# Design review: a nanobody against Pcc1

The target was the transcription factor Pcc1 from Candidatus Bathyarchaeota.

Target sequence: MRKKFLVDAKVSMDIGSKIKAEKIVEALRLEAKSMSTLRFKVLLRRKGRKILIIFKSSDLSALRSSINSFCRWVNMLRNVLDTLG

Starting nanobody, numbered sequentially along the chain: QVQLQESGGGLVQAGGSLRLSCAASGRTLRNYVVGWYRQAPGKERELVATIIGESVTVYADSVRGRFTIARDNAKNTVYLQMNSLNPEDTAVYYCNAVGMDFLSGIEYDYWGQGTQVTVSS

The two are predicted to dock like this:
Amino acid sequence: MRKKFLVDAKVSMDIGSKIKAEKIVEALRLEAKSMSTLRFKVLLRRKGRKILIIFKSSDLSALRSSINSFCRWVNMLRNVLDTLG
Amino acid sequence: QVQLQESGGGLVQAGGSLRLSCAASGRTLRNYVVGWYRQAPGKERELVATIIGESVTVYADSVRGRFTIARDNAKNTVYLQMNSLNPEDTAVYYCNAVGMDFLSGIEYDYWGQGTQVTVSS
Repeated sequence: MRKKFLVDAKVSMDIGSKIKAEKIVEALRLEAKSMSTLRFKVLLRRKGRKILIIFKSSDLSALRSSINSFCRWVNMLRNVLDTLG
Repeated sequence: QVQLQESGGGLVQAGGSLRLSCAASGRTLRNYVVGWYRQAPGKERELVATIIGESVTVYADSVRGRFTIARDNAKNTVYLQMNSLNPEDTAVYYCNAVGMDFLSGIEYDYWGQGTQVTVSS
């Protein structure tokens, strides 16, 4: 039997700039790839000035921790980009 | 645990160049956000350049076009190439590395000791 994810979670964040959103998605692509497994997957998309992070998991503890960590990381990246312009 | 060692600072005449190095021991900086900050006497520390992920680079307006940040993952080192230096670039330059373990949520925030850059007129 193939494995099945129990939960999908989607986080949409308005970065306010297409260029900054592009930079954030590029910066996160490596992390999202390294975390994706048969039981946990992270997908990233940019739509205009927004980024969409899609989490799929059969492990609720990993899901909660990962959502918190990615959101904090995105906020840190946004602050860096805003500081430098 | 990670230690950051800056090197490459010194005295240079205006118009000259220096290359700063930030070498890490312990852990790879591959997934870290690495920034160069500087602090001139009597001023607050300011971020001048950062490299995010593999190759995303961002610069302060005051150094854009003159400074270049680059990452060499094989040597676990981040460089700051500083060209066309002027006396206003005189400062202590610090390397900062910020990382996160996304499953545990543990944040890592490391600073080097700083390296002095002095640009004479």

All structures and binding effects described here were computed, not measured.

## Round 1

The binder received isoleucine in place of Leu29 (CDR1) and asparagine in place of Asp109 (CDR3), two positions without lasting target contact. Modeling suggested that it gained affinity, and this variant became the reference. Neither new residue engaged the target, and binder Leu103 left target Met35, so the contacts did not explain the gain.

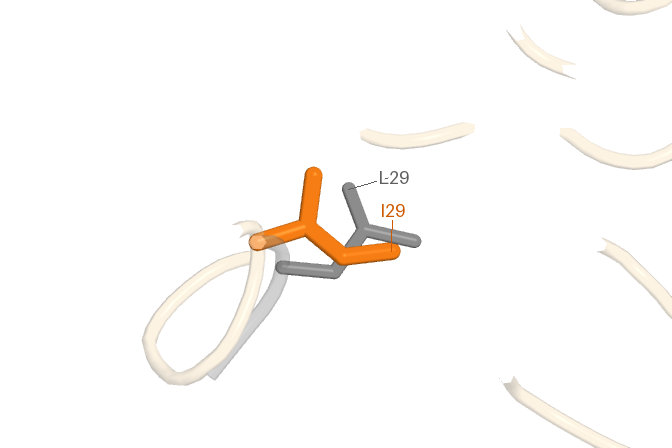
Isoleucine (orange) in place of Leu29 (gray), with no target residue, blue in these close-ups, near enough to draw. These views use one predicted model apiece and draw its polar contacts as dashes; some don't hold up in repeat predictions, and the text doesn't count them.

## Round 2

Glutamate went in place of Val33, which lay against the target's Trp73 and Met76, and phenylalanine in place of Leu103, whose backbone hydrogen-bonded to target Ser65. Relative to the reference, the pair greatly weakened the predicted association and was dropped. The variant could not be placed reliably on the target. Burying a charge against nonpolar side chains was a plausible cause, though Phe103 may have contributed.

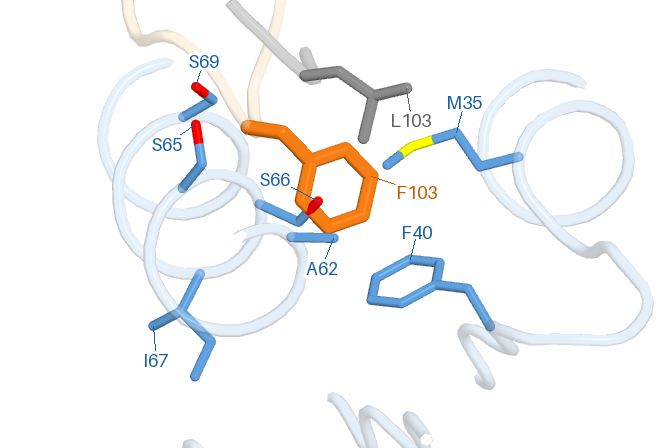
Phenylalanine in place of Leu103, overlaid on the earlier pose near target Met35, Phe40, Ser65 and Ser66.

## Round 3

The only substitution was tryptophan in place of Val98, a CDR3 residue resting on the target's Trp73. Under this variant, interaction was predicted to be disfavored, and valine stayed. The indole reached both Trp73 and Met76, but binder Val33 lost Met76, suggesting that the larger ring displaced a useful neighbor.

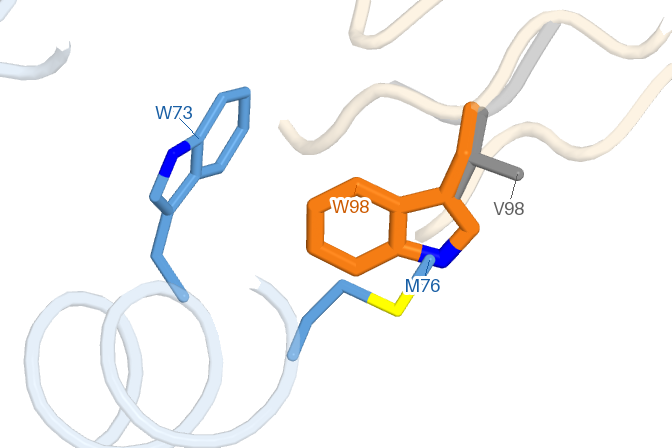
Tryptophan in place of Val98, with target Trp73 and Met76.

## Round 4

Glycine went in place of Asn31, which touched and hydrogen-bonded to target Glu31, and alanine in place of Val58, a CDR2 residue against target Leu81 and Leu84. Engineered into the reference, the pair tightened predicted binding and was carried forward.

Both smaller residues only grazed the target, but others engaged it: binder Leu47 met Thr83, Ile52 met Leu81, and the Thr57 backbone hydrogen-bonded to Lys23. Removing bulk may have let CDR2 settle closer, although neither substitution was tested alone.

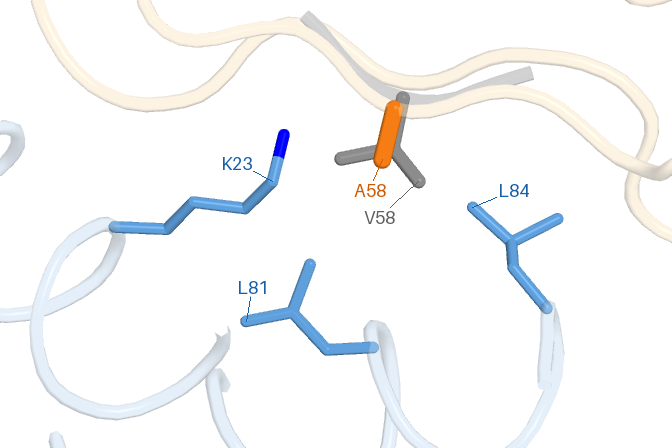
Alanine in place of Val58, with target Lys23, Leu81 and Leu84.

## Round 5

This round assessed leucine in place of Gly31 and asparagine in place of Tyr59, which brushed the target's Trp73 and Leu84 respectively. The binder was predicted to underperform the reference badly and was set aside.

Asn59 still brushed Leu84, while Leu31 found no partner. Binder Arg30 formed a salt bridge with target Glu31, and Tyr32 reached Ala27 and Leu28, but Val33 and Val98 lost their nonpolar contacts. CDR1 appeared to have rearranged at the expense of the Trp73 patch.

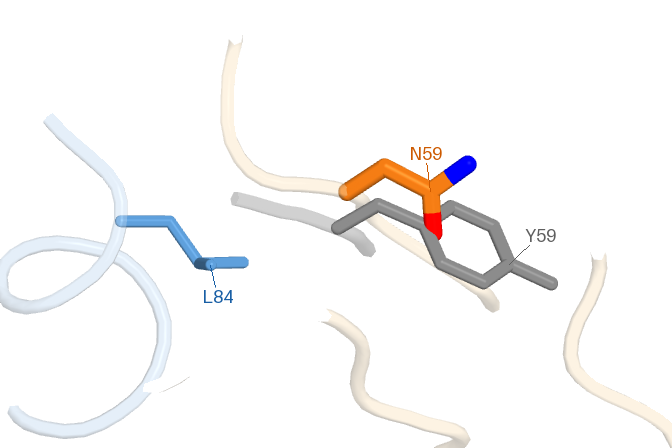
Asparagine in place of Tyr59, with target Leu84.

## Round 6

Asparagine went in place of Gly53, which skimmed target Ala27, and isoleucine in place of Ala58, which skimmed Lys23, Leu81 and Leu84. Modeling suggested a large loss of affinity, so the reference stood. Asn53 hydrogen-bonded to the Ala27 backbone and Ile58 pressed against both leucines, yet the contacts gained in round 4 disappeared. The added bulk probably held CDR2 away from its closer fit.

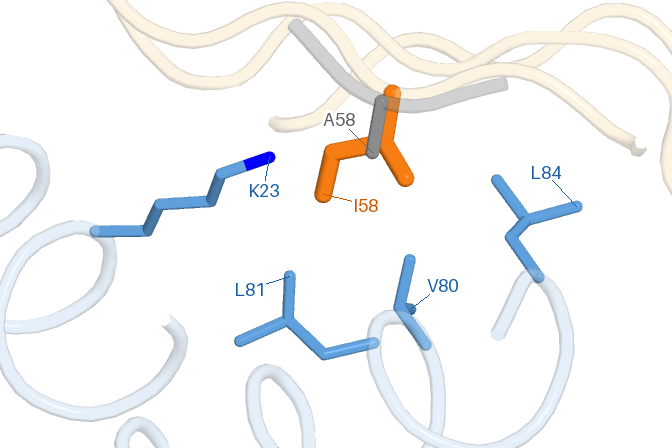
Isoleucine in place of Ala58, with target Lys23, Val80, Leu81 and Leu84.

## Round 7

Threonine went in place of Ile52, which lay among the target's Ala27, Leu77 and Leu81, and arginine in place of Gly53, beside Ala27. Relative to the reference, the pair sharply weakened the computed association and was rejected. No dependable binding geometry emerged. A smaller, polar residue would cover this hydrophobic patch poorly, and arginine might not fit beside it; either could have been responsible.

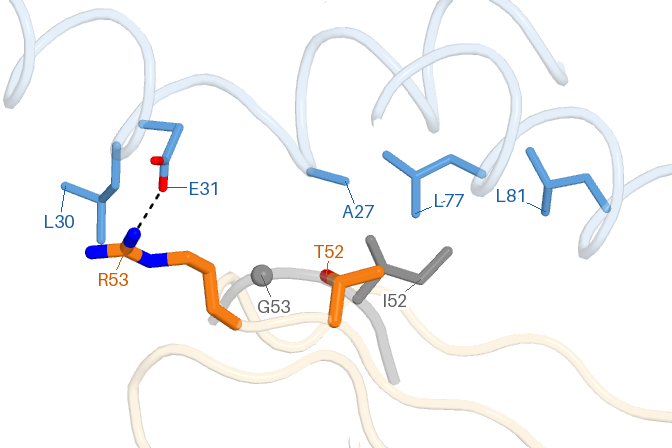
Threonine in place of Ile52 and arginine in place of Gly53, with target Ala27, Leu30, Glu31, Leu77 and Leu81.

## Round 8

The binder received threonine in place of Val98 and proline in place of Gly99; the valine rested on target Trp73 and the glycine grazed it. Under this variant, interaction was predicted to be strongly disfavored, and it was discarded.

Neither new residue held the target. Binder Ala58 gained Lys23, but Val33 lost Trp73, and Met100 lost Ser69 and Arg72. Proline may have distorted CDR3, while threonine brought a hydroxyl to a nonpolar site.

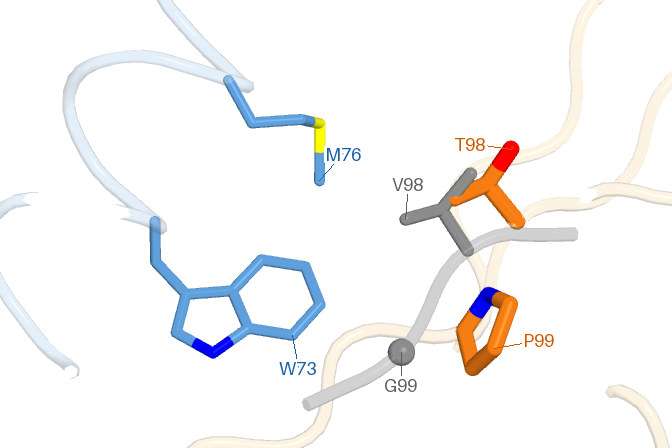
Threonine in place of Val98 and proline in place of Gly99, with target Trp73 and Met76.

## Round 9

Phenylalanine went in place of Gly99, at the edge of target Trp73, and tyrosine in place of Gly105, whose backbone hydrogen-bonded to target Arg72. Engineered into the reference, they loosened predicted binding greatly and were not kept.

Phe99 only brushed Trp73, and Tyr105 traded the Arg72 bond for contact with Ser65, Asn68 and Ser69. Binder Val98 lost Trp73 and Met100 lost Ser69. One or both glycines probably allowed a loop shape that larger residues could not adopt.

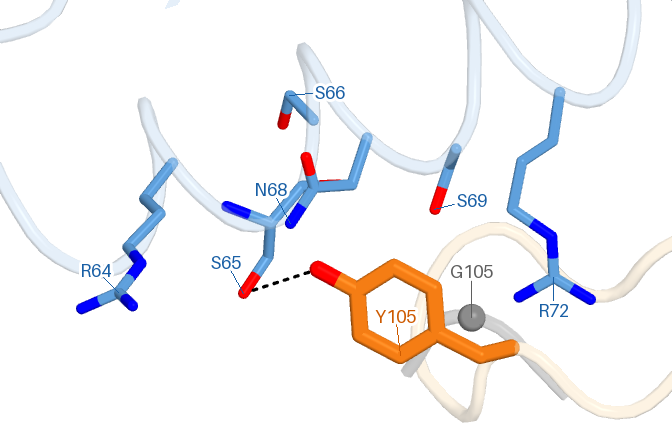
Tyrosine in place of Gly105, with target Ser65, Asn68, Ser69 and Arg72.

## Round 10

This round assessed phenylalanine in place of Val98, against target Trp73, and arginine in place of Gly105, the backbone partner of target Arg72. The binder fell far short of the reference in the prediction and was dropped.

Phe98 reached Trp73 and Met76, as tryptophan had. Arg105 touched Ser65 but lost the Arg72 bond, while binder Met100 left Arg72 and Phe102 lost its hydrogen bond to Ser69. As in round 9, a side chain at 105 seemed to unsettle the loop, though the ring at 98 may have shared the blame.

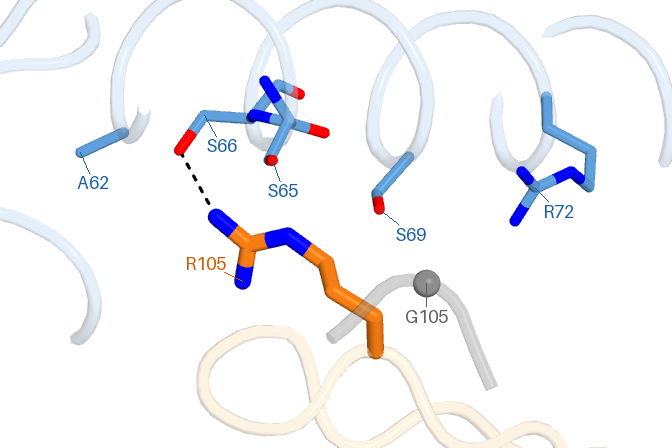
Arginine in place of Gly105, with target Ser65, Ser66, Ser69 and Arg72.

## Round 11

Valine went in place of Met100, which spanned the target's Ser69, Arg72 and Trp73, and glutamine in place of Leu103, backbone-bonded to target Ser65. Modeling suggested that the binder lost affinity, and the reference was unchanged. Gln103 kept the backbone bond, whereas Val100 reached only Trp73. Losing methionine's long, flexible reach was the likelier cause.

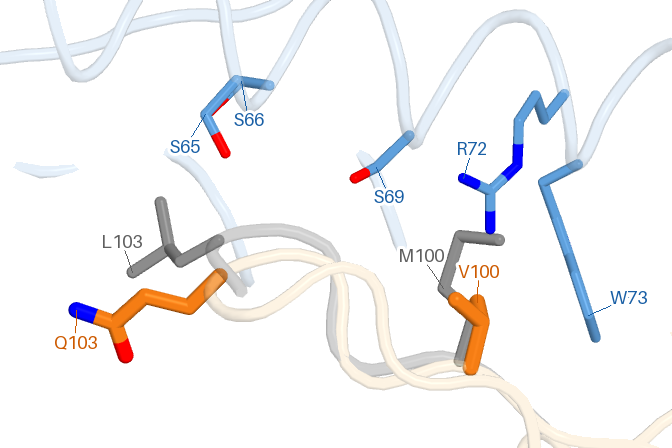
Valine in place of Met100 and glutamine in place of Leu103, with target Ser65, Ser69, Arg72 and Trp73.

## Round 12

Methionine went in place of Gly53, beside target Ala27, and asparagine in place of Phe102, which filled a pocket lined by target Glu31, Met35, Ser69, Phe70 and Trp73. Relative to the reference, the pair weakened the predicted association and was set aside.

Met53 reached Ala27 and Trp73. Asn102 kept the backbone bond to Ser69 and added hydrogen bonds to Glu31 and Trp73, but no longer filled the pocket. Binder Val33 shifted from Trp73 and Met76 to Val80, and Val98 lost Trp73. The new contacts apparently could not replace the lost hydrophobic burial.

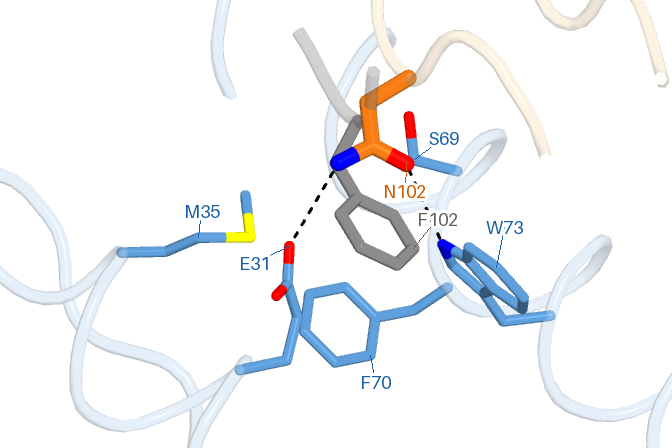
Asparagine in place of Phe102, with target Glu31, Met35, Ser69, Phe70 and Trp73.

## Round 13

Isoleucine went in place of Val33, against target Trp73 and Met76, and tyrosine in place of Ser104, which grazed target Ser65. Under this variant, interaction was predicted to be essentially unaffected, and the reference stayed. Ile33 extended to Leu77, binder Val98 lost Trp73, and Tyr104 made no lasting contact. The substitutions could have been neutral or could have offset each other.

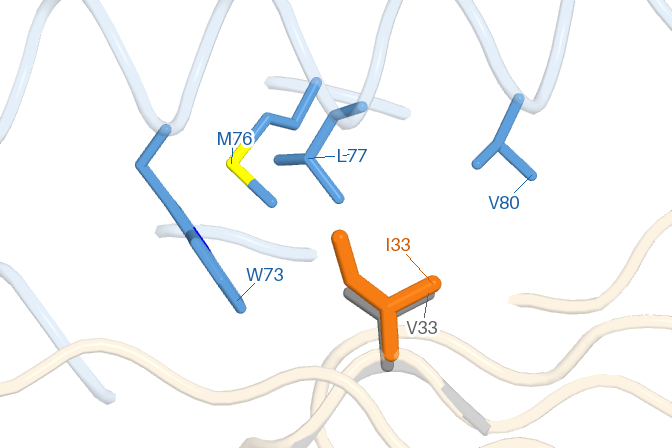
Isoleucine in place of Val33, with target Trp73, Met76, Leu77 and Val80.

## Round 14

Isoleucine in place of Val33, the neighbor of target Trp73 and Met76, was then tried alone. Engineered into the reference, it tightened predicted binding and was adopted.

Ile33 kept both contacts and added Leu77 and Val80. Binder Glu107 gained Met76, although Val98 again lost Trp73. The extra carbon appeared to fill the hydrophobic surface better, and the comparison implied that Tyr104 had canceled this benefit in round 13.

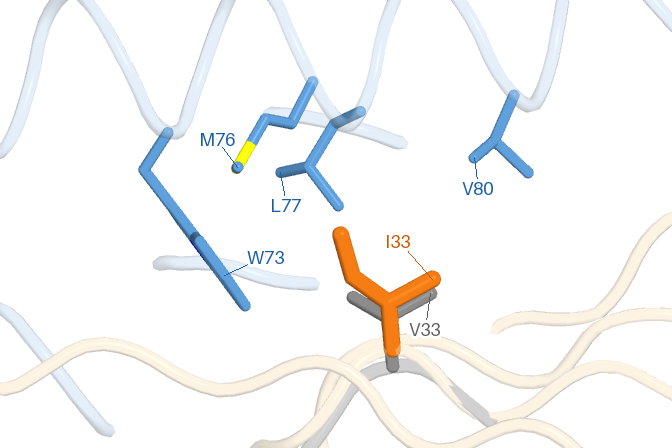
Isoleucine alone in place of Val33, with target Trp73, Met76, Leu77 and Val80.

## Round 15

This round assessed leucine in place of Phe102, in the pocket by target Phe70, and aspartate in place of Leu103, which now only skimmed target Ser65 and Ser66. The binder was predicted to perform like the reference and was not adopted. Leu102 retained phenylalanine's contacts and backbone bond, while Asp103 brushed Ser65. Together with round 12, this suggested that the pocket needed hydrophobic bulk but not necessarily a ring.

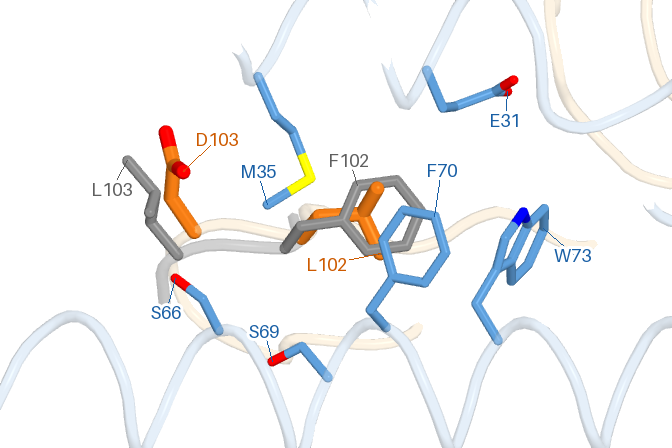
Leucine in place of Phe102 and aspartate in place of Leu103, with target Glu31, Met35, Ser69, Phe70 and Trp73.

## Round 16

Tyrosine went in place of Gly99, bordering target Trp73, and serine in place of Glu107, which formed a salt bridge with target Arg72 and touched Met76. Modeling suggested a steep loss of affinity, and both were discarded.

Tyr99 lay against Trp73, and the binder's Met100 backbone hydrogen-bonded to it. However, Ser107 engaged nothing, Ile33 lost Val80, and Thr50 lost Leu84. The missing charge pair, crowding at 99, or both could explain the decline.

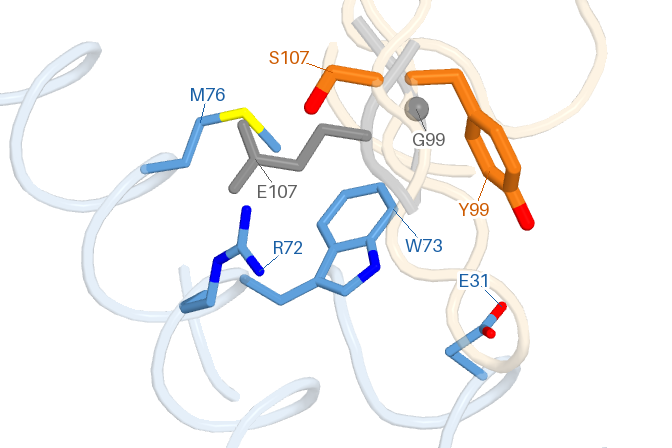
Serine in place of Glu107 and tyrosine in place of Gly99, with target Glu31, Arg72, Trp73 and Met76.

## Round 17

In CDR2, aspartate went in place of Ser55, which had no lasting target contact, and proline in place of Thr57, backbone-bonded to target Lys23. Relative to the reference, the pair strengthened the predicted association and was carried forward.

Pro57 kept the bond, presumably through its carbonyl, and Asp55 stayed clear of the target. Binder Ile52 gained Lys23, while Glu54 lost Leu30 and Val56 lost Ala27. Proline may have stiffened the loop, or aspartate complemented the positively charged target; the contacts did not settle which.

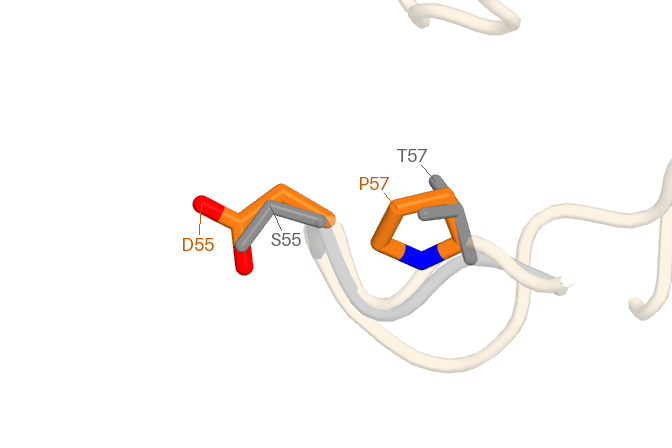
Proline in place of Thr57 and aspartate in place of Ser55, with no target residue near enough to draw.

## Round 18

Leucine went in place of Gly31, which grazed target Glu31 and Trp73, and valine in place of Ala58, which grazed target Leu81 and Leu84. Under this variant, interaction was predicted to be heavily disfavored, so the reference stood.

Leu31 again found no partner, while binder Arg30 and Tyr32 engaged target Glu31. Val58 pressed against both leucines, but Pro57 lost its Lys23 bond, Thr50 lost Val80, and Met100 lost Ser69. These shifts echoed rounds 5 and 6, suggesting that bulk at either position disturbed the fit.

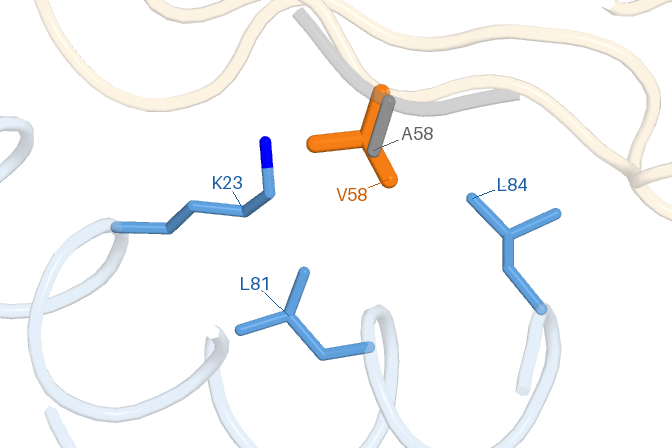
Valine in place of Ala58, with target Lys23, Leu81 and Leu84.

## The final design

The best design came from round 17 and was predicted to bind far better than the start, with a confidently modeled interface. It carried the new residues Ile29, Gly31, Ile33, Asp55, Pro57, Ala58 and Asn109.

Final sequence: QVQLQESGGGLVQAGGSLRLSCAASGRTIRGYIVGWYRQAPGKERELVATIIGEDVPAYADSVRGRFTIARDNAKNTVYLQMNSLNPEDTAVYYCNAVGMDFLSGIEYNYWGQGTQVTVSS

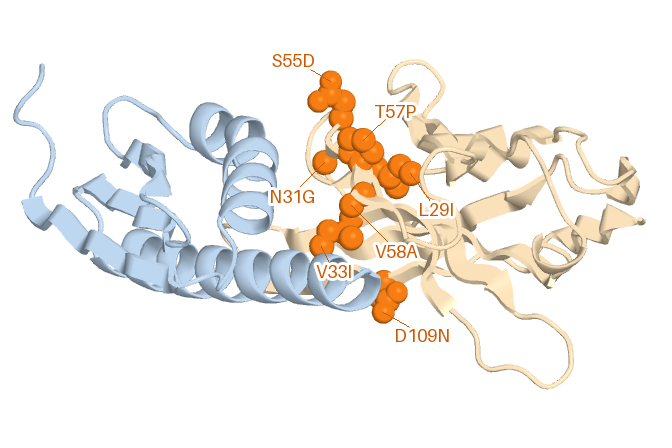
The final complex, with the target pale blue, the binder pale orange and the substituted side chains as orange spheres.

## What the target wanted from a binder

The predictions favored aliphatic coverage of the helical face running from the target's Trp73 to Leu84. Binder Ile33 covered Trp73, Met76, Leu77 and Val80, and was the only gain traced to a single substitution. Ile52 bridged Lys23 and Ala27 to Leu77 and Leu81, while Leu47 and Thr50 covered the Leu84 end.

In CDR3, they favored a long side chain such as methionine at 100, phenylalanine or leucine at 102, and glutamate at 107 opposite target Arg72. Backbone hydrogen bonds from binder positions 57, 102 and 105 to the target's Lys23, Ser69 and Arg72 also appeared worth preserving.

The favored designs kept glycine at binder positions 31, 53, 99 and 105, alanine at 58 and valine at 98. Variants with more bulk there, or with polar residues at 33, 52 or 102, were predicted to bind less well, although only tryptophan at 98 was tested alone. Overall, the predictions favored modest hydrophobic filling over new contacts that displaced their neighbors.